Interviewer: The target is a PbsX family transcriptional regulator from Bifidobacterium: MSIKSERVRKGLTQQQLADKVPSMTRGRIAAYETGAIDVGNMTLDMALRFLEAFGRKALARQVRAVLIESPEGSKENDAK

The starting antibody Fv, numbered sequentially along each chain, is: VH: QVQLVQSGAEVKKPGASVKVSCKASGYTFTSYYINWMRQAPGQGLEWMGWIRPSSGDTTYADKFQGRVTFTLDTSISTAYMELSRLRSDDTAVYYCARHLSRGIRILYYWGQGTLVTVSS VL: DVVMTQSPLSLPVTLGQPASISCRSSQSELDDQGDPAIHWYLQKPGQSPQLLIYLDSERASGVPDRFSGSGSGTDFTLKISRVEAEDVGVYYCMQIENFRYTFGQGTKLEIK

Co-folded model of the target and the binder:
């Protein structure tokens, strides 16, 4: 449901979650959790990095392959 | 360039109402919340609430619930704050403010302030 | 209700000397480690407030690097490494929680 609920479910402090996300700070995690920063304006790349930090790496790869990454000369799905 | 220009100073008697305007320019008015604060003479800042121009949704600080109303005229990019049943301790400078960016709700652009004096 | 308590409330400082202002949230409870970020404003005499530090430690555009913010939990500190005449004014901490804004009561910085 939220960054906070996932963080608490994983047993992480705000600082521990910040350490798992590149270039993140405790203050920015706190801002996402309290509404000072709008989660809905998060870049796709940042959202994927949060998914990875929460252990959803397979989902992050799938989303990245569909929306971000394009293999040179062909799509990922076309390679089969 | 982002600007918030407020209406001029007001003198009111106890029991009256006051309506302060905040005209926005230099950005898409409906994309950002407008927050209202006040500051009594020699005292600190006090948050009154916000309005979301895209929807008209409002949130009021508990202290002002029932006395303050935020409204809009989006056709002229203007927000309004109306405070009713004025008392002498409502004498203050009233500020509007916009947050830093669409995604960052920390207050950054402030109006110049509007002095409201309530005296018998 | 959240109360933000600043210390000191009055801070006379000699030009060129360091200054430090504390901000403490009255956040009740407890087992939840979801403390808000702290933001700092300066209101110079006769002016509107201006954002100084946000998200605990990030400087707003144009703010000199002699200003720094730090802390965690409910205790935060704004530091000025060397006070200049233009730093005179009232400093406010602020937090945002559940889309509600709370200011500290202010710390008036004056030159001795």

Designer: The structures and outcomes we discuss are computed with a structural model, so they are plausible but unconfirmed by measurement.

Interviewer: The first variant edits the light chain, with aspartate in place of L:Ala37 and glutamate in place of L:Asp56. What happens?

Designer: Predicted affinity decreases. In the starting design, L:Ala37 rests against target Gly27 and L:Asp56 forms a salt bridge with target Arg26. The variant cannot be placed reliably. Larger side chains may crowd this patch, but neither edit is isolated.

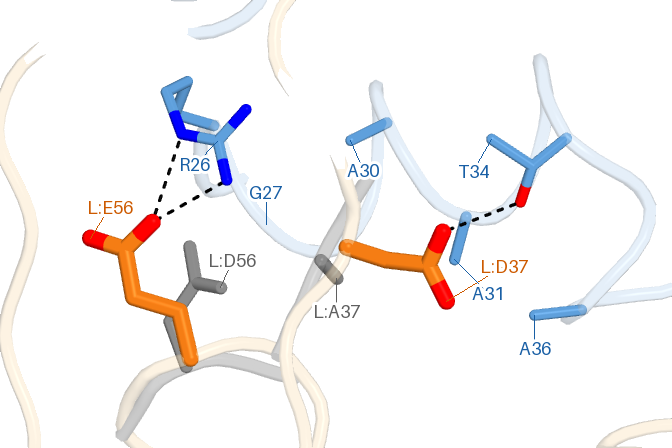
Aspartate in place of L:Ala37 and glutamate in place of L:Asp56 near target Arg26 and Gly27, with old side chains gray, new ones orange and target residues blue. These views use one predicted model apiece and draw its polar contacts as dashes; the discussion ignores those that don't recur across predictions.

Interviewer: What about alanine in place of L:Asp32 and glutamate in place of L:Phe99?

Designer: This variant is predicted to bind better and becomes the current lead. Position L:32 has no steady contact either way, L:99 only grazes the target, and heavy-chain H:Arg105 loses its hydrogen bond to target Gly35. These contacts don't explain the gain.

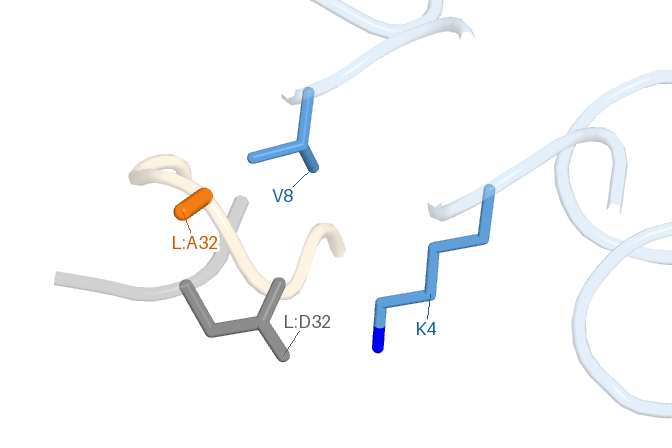
Alanine in place of L:Asp32, with target Lys4 and Val8.

Interviewer: And serine in place of L:Pro36, with alanine in place of L:Asp56?

Designer: Predicted affinity decreases sharply. L:Pro36 lies against target Thr34 and hydrogen-bonds through its backbone to target Arg26, while L:Asp56 pairs with that arginine and bonds to target Gly27's backbone. No dependable pose remains. Losing the charge, proline's rigidity or both could be responsible.

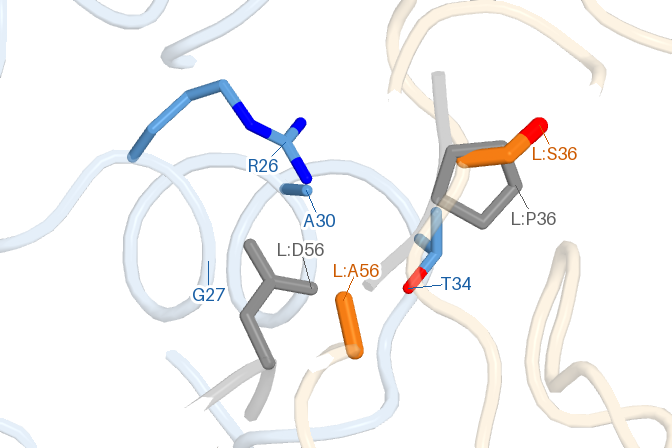
Serine in place of L:Pro36 and alanine in place of L:Asp56, with target Arg26, Gly27 and Thr34.

Interviewer: How do phenylalanine in place of H:Gly103 and serine in place of L:Ala32 fare?

Designer: The pair is predicted to bind worse. In CDR-H3, H:Phe103 keeps glycine's backbone hydrogen bond with target Asp38 and adds packing against target Asn41, while L:32 still makes no steady contact. The loop may prefer glycine's flexibility, though either edit could be the cause.

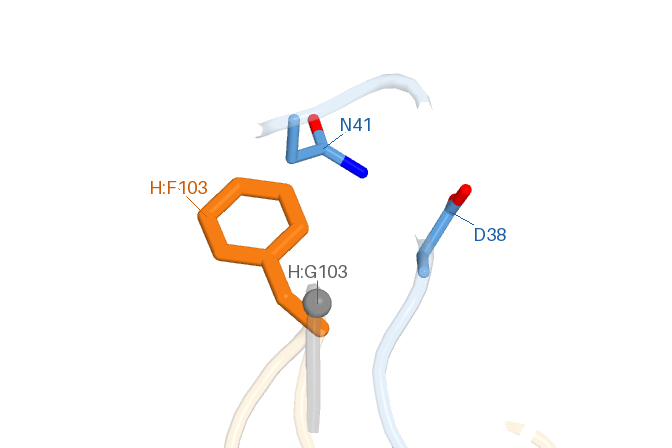
Phenylalanine in place of H:Gly103, with target Asp38 and Asn41.

Interviewer: What about aspartate in place of L:Gln33 and valine in place of L:Ala37?

Designer: Predicted affinity decreases. L:Asp33 engages target Arg7 and Val8, where glutamine made only slight contact, and L:Val37 reaches beyond target Gly27 to Ala30 and Ala31. However, L:Asp35 loses its backbone bond to target Arg26, and L:Pro36 and L:Leu55 lose packing. The new contacts may come at the expense of more useful ones.

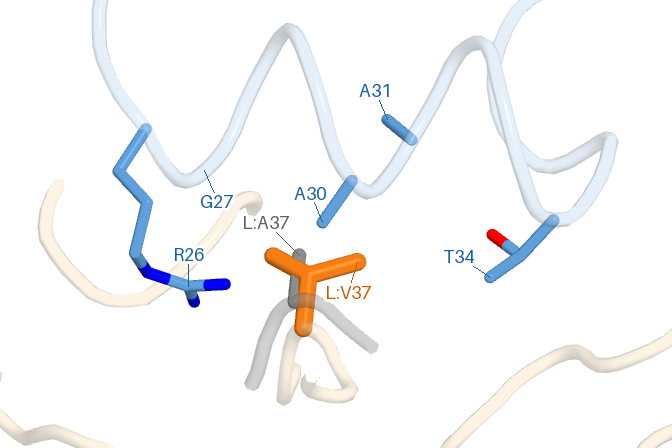
Valine in place of L:Ala37, with target Gly27, Ala30 and Ala31.

Interviewer: And leucine in place of L:Gln33, alone?

Designer: It is predicted to bind worse. Glutamine only brushes target Arg7 and Glu33. Leucine bonds through its backbone to that arginine and leans on target Val8, but L:Pro36 again leaves target Thr34, suggesting an unfavorable shift in CDR-L1.

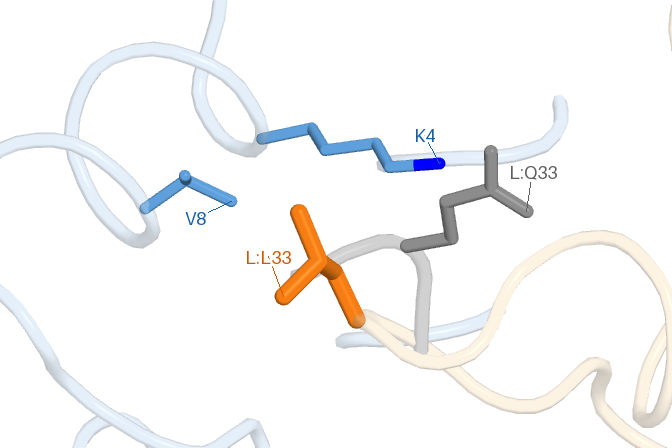
Leucine in place of L:Gln33, with target Lys4 and Val8.

Interviewer: What comes of leucine in place of H:Arg102 and arginine in place of L:Gly34?

Designer: A decrease in predicted affinity. Either residue at H:102 only skims target Asn41. Unlike the lightly touching glycine, L:Arg34 presses against target Lys4 and Thr34, and the lysine's positive charge may repel it. L:Asp35 also loses its bond to target Arg26, and L:Pro36 its packing against target Thr34.

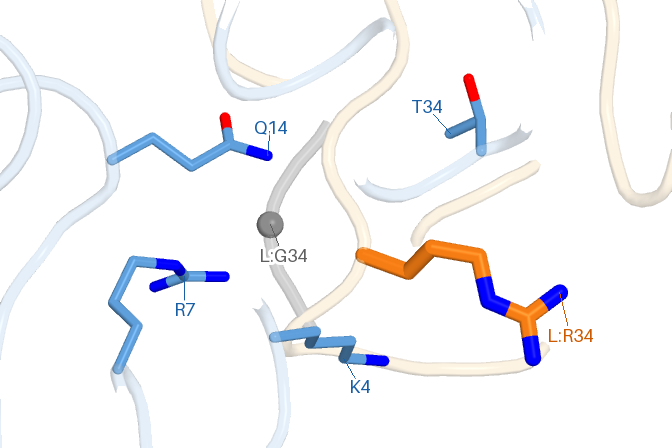
Arginine in place of L:Gly34, with target Lys4, Arg7, Gln14 and Thr34.

Interviewer: How about glutamine in place of H:Arg102 and aspartate in place of L:Ala32?

Designer: Predicted affinity is about unchanged, so the current lead stays. H:102 still grazes target Asn41, and L:32 goes from no steady contact to brushing target Arg7, Thr13 and Gln14. Both seem peripheral here.

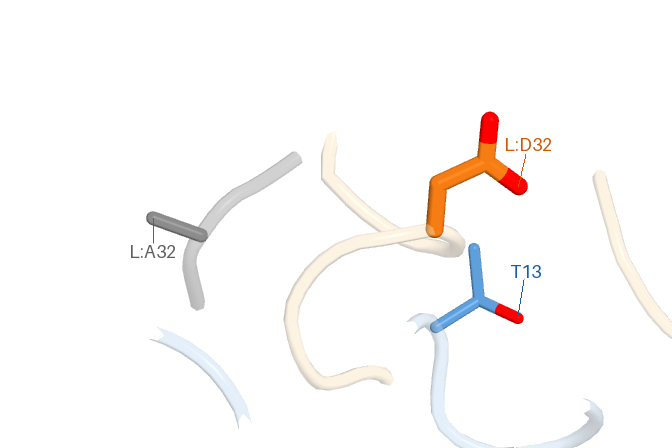
Aspartate in place of L:Ala32 near target Thr13, with the old binder laid onto the new pose.

Interviewer: And tryptophan in place of L:Glu58, with phenylalanine in place of L:Ile96?

Designer: That variant is predicted to bind far worse. L:Trp58 touches target Arg28 but cannot replace glutamate's salt bridge to it. In CDR-L3, L:Phe96 covers target Gly35 as well as Ala36, but loses isoleucine's backbone bond to target Thr34. L:Pro36 and L:Leu55 also lose packing, so the bulky rings may disturb their neighbors.

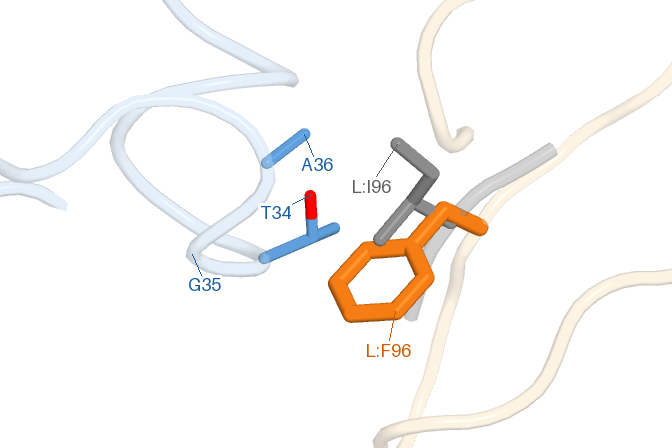
Phenylalanine in place of L:Ile96, with target Thr34, Gly35 and Ala36.

Interviewer: What happens with phenylalanine in place of L:Asp56 and glutamine in place of L:Glu58?

Designer: There is a large decrease in predicted affinity. These CDR-L2 acids pair with target Arg26 and Arg28, and their neutral replacements leave the pose uncertain. Charge matching probably matters, although the ring's bulk could contribute.

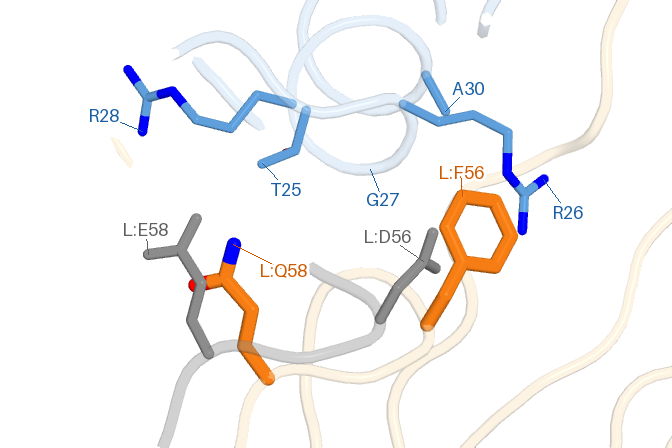
Phenylalanine in place of L:Asp56 and glutamine in place of L:Glu58, with target Arg26, Gly27 and Arg28.

Interviewer: And tyrosine in place of L:Leu55?

Designer: It is predicted to bind much worse. Leucine nestles against target Gly27, Arg28 and Ile37. With tyrosine no trustworthy arrangement emerges, perhaps because its long, rigid, polar-tipped side chain doesn't fit that space.

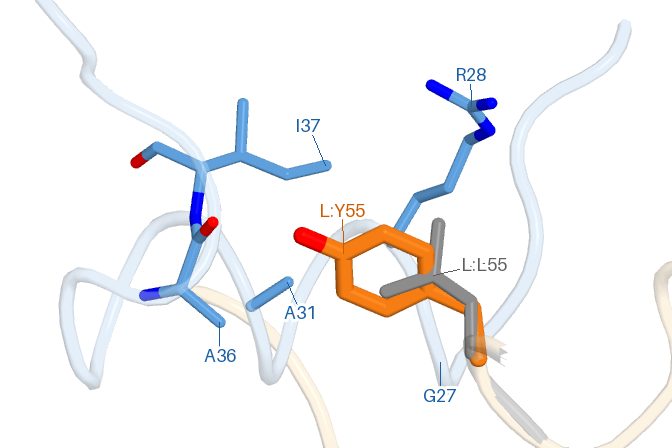
Tyrosine in place of L:Leu55, laid onto the earlier design's pose, with target Gly27, Arg28 and Ile37.

Interviewer: What does glutamine in place of H:Arg105 do?

Designer: Predicted affinity decreases greatly. Arginine forms a salt bridge with target Asp38 and lies against target Ala36, sharing a backbone hydrogen bond with it. The variant's placement is unresolved. Glutamine is shorter and neutral, so the missing charge pair is a likely cause.

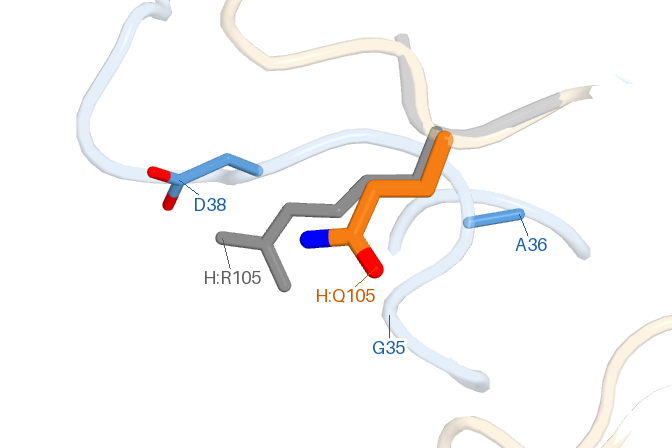
Glutamine in place of H:Arg105, with target Gly35, Ala36 and Asp38.

Interviewer: How about glutamate in place of both H:Arg102 and L:Asp31?

Designer: Predicted affinity increases, and both edits enter the current lead. H:102 still just brushes target Asn41, and L:31 has no steady contact before or after. The contacts offer no explanation, and neither edit alone can take the credit.

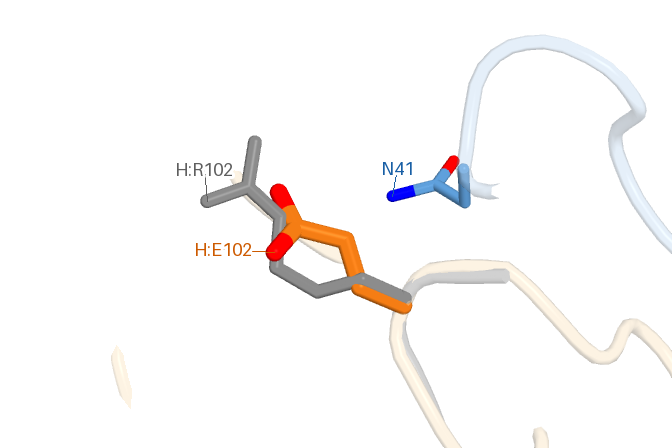
Glutamate in place of H:Arg102, with target Asn41.

Interviewer: And serine in place of L:Asp35?

Designer: This is predicted to bind better and becomes the current lead. The CDR-L1 residue keeps its backbone hydrogen bonds to target Gln14 and Arg26, and serine's hydroxyl adds a bond to that arginine. Either this bond or the removal of aspartate could help.

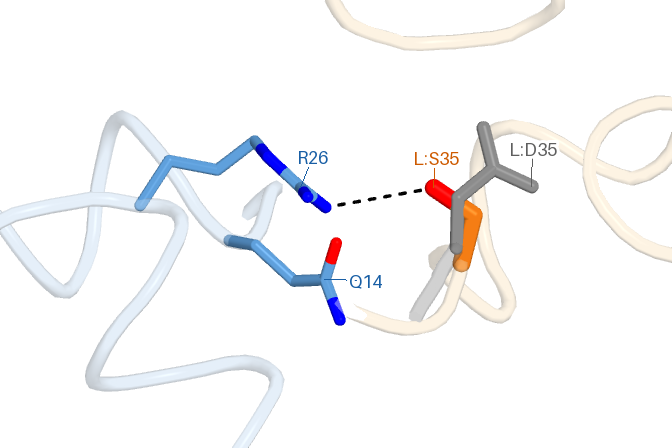
Serine in place of L:Asp35, with target Gln14 and Arg26.

Interviewer: What about phenylalanine in place of L:Ser35?

Designer: Predicted affinity holds about level, and serine stays. Phenylalanine keeps the backbone bonds but lacks the hydroxyl's bond to target Arg26. That suggests serine's advantage comes mainly from removing aspartate.

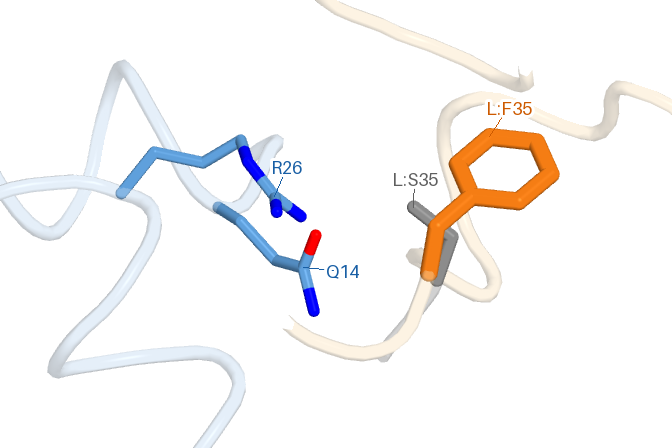
Phenylalanine in place of L:Ser35, with target Gln14 and Arg26.

Interviewer: And aspartate in place of both L:Ala32 and L:Ser35?

Designer: The variant is predicted to bind worse. In the current lead, the backbones of L:Ala32 and L:Gln33 bond to target Arg7. Those bonds disappear, L:Asp32 bonds to target Lys4 instead, and L:35 loses its side-chain bond to target Arg26. This fits aspartate being unfavorable at L:35, though L:32 may contribute.

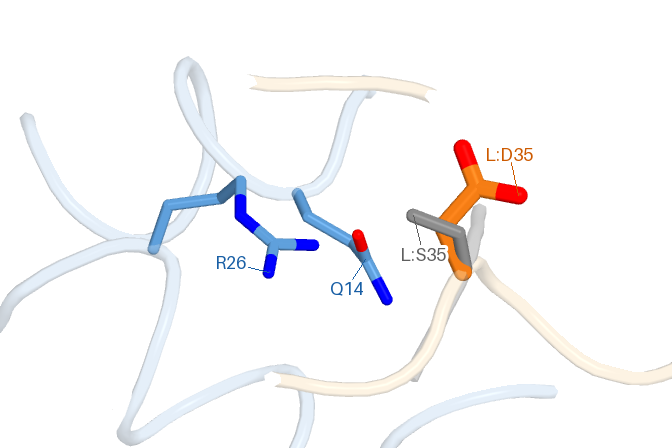
Aspartate in place of L:Ser35, with target Gln14 and Arg26.

Interviewer: What does glutamine in place of H:Glu102 do?

Designer: It leaves predicted affinity essentially unchanged, so glutamate stays. Both residues only graze target Asn41, and a negative charge here appears unnecessary.

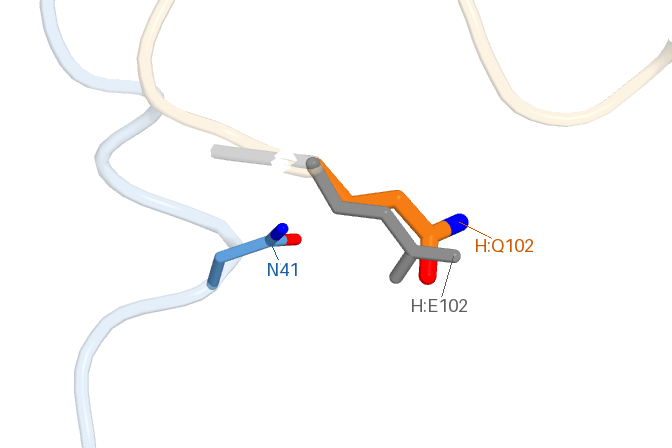
Glutamine in place of H:Glu102, with target Asn41.

Interviewer: Which design ranks best overall?

Designer: The one carrying H:Glu102, L:Glu31, L:Ala32, L:Ser35 and L:Glu99, which is predicted to bind far better than the start: VH: QVQLVQSGAEVKKPGASVKVSCKASGYTFTSYYINWMRQAPGQGLEWMGWIRPSSGDTTYADKFQGRVTFTLDTSISTAYMELSRLRSDDTAVYYCARHLSEGIRILYYWGQGTLVTVSS VL: DVVMTQSPLSLPVTLGQPASISCRSSQSELEAQGSPAIHWYLQKPGQSPQLLIYLDSERASGVPDRFSGSGSGTDFTLKISRVEAEDVGVYYCMQIENERYTFGQGTKLEIK

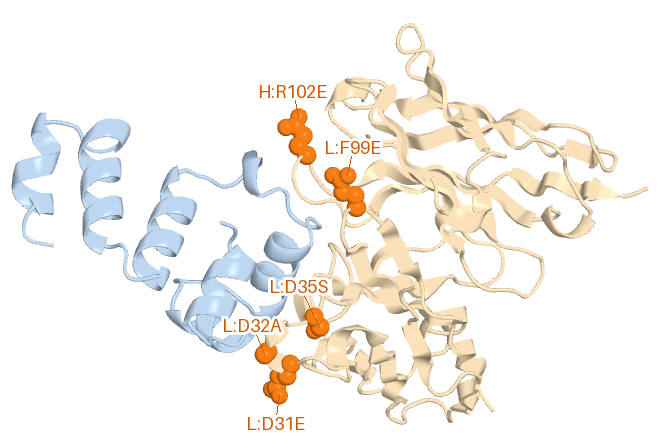
The whole final complex, with the target pale blue, the binder pale orange and side chains that differ from the start as orange spheres.

Interviewer: What does this target want from a binder?

Designer: The predictions favor matched charges: H:Arg105 against target Asp38 and, judging from paired edits, L:Asp56 and L:Glu58 against target Arg26 and Arg28. They favor compact nonpolar packing around target Gly27, with leucine at L:55 and probably alanine at L:37.

They also favor preserving the backbone hydrogen bonds, from CDR-H3 to target Ala36 and Asp38, from CDR-L1 to target Arg7, Gln14 and Arg26, and from L:Ile96 and L:Asn98 to target Thr34. At L:35, serine or phenylalanine is preferred to aspartate.

The predictions argue against neutralizing the salt bridges, putting aromatic bulk at the CDR-L2 contacts, or adding CDR-L1 contacts that cost L:Pro36 its packing against target Thr34.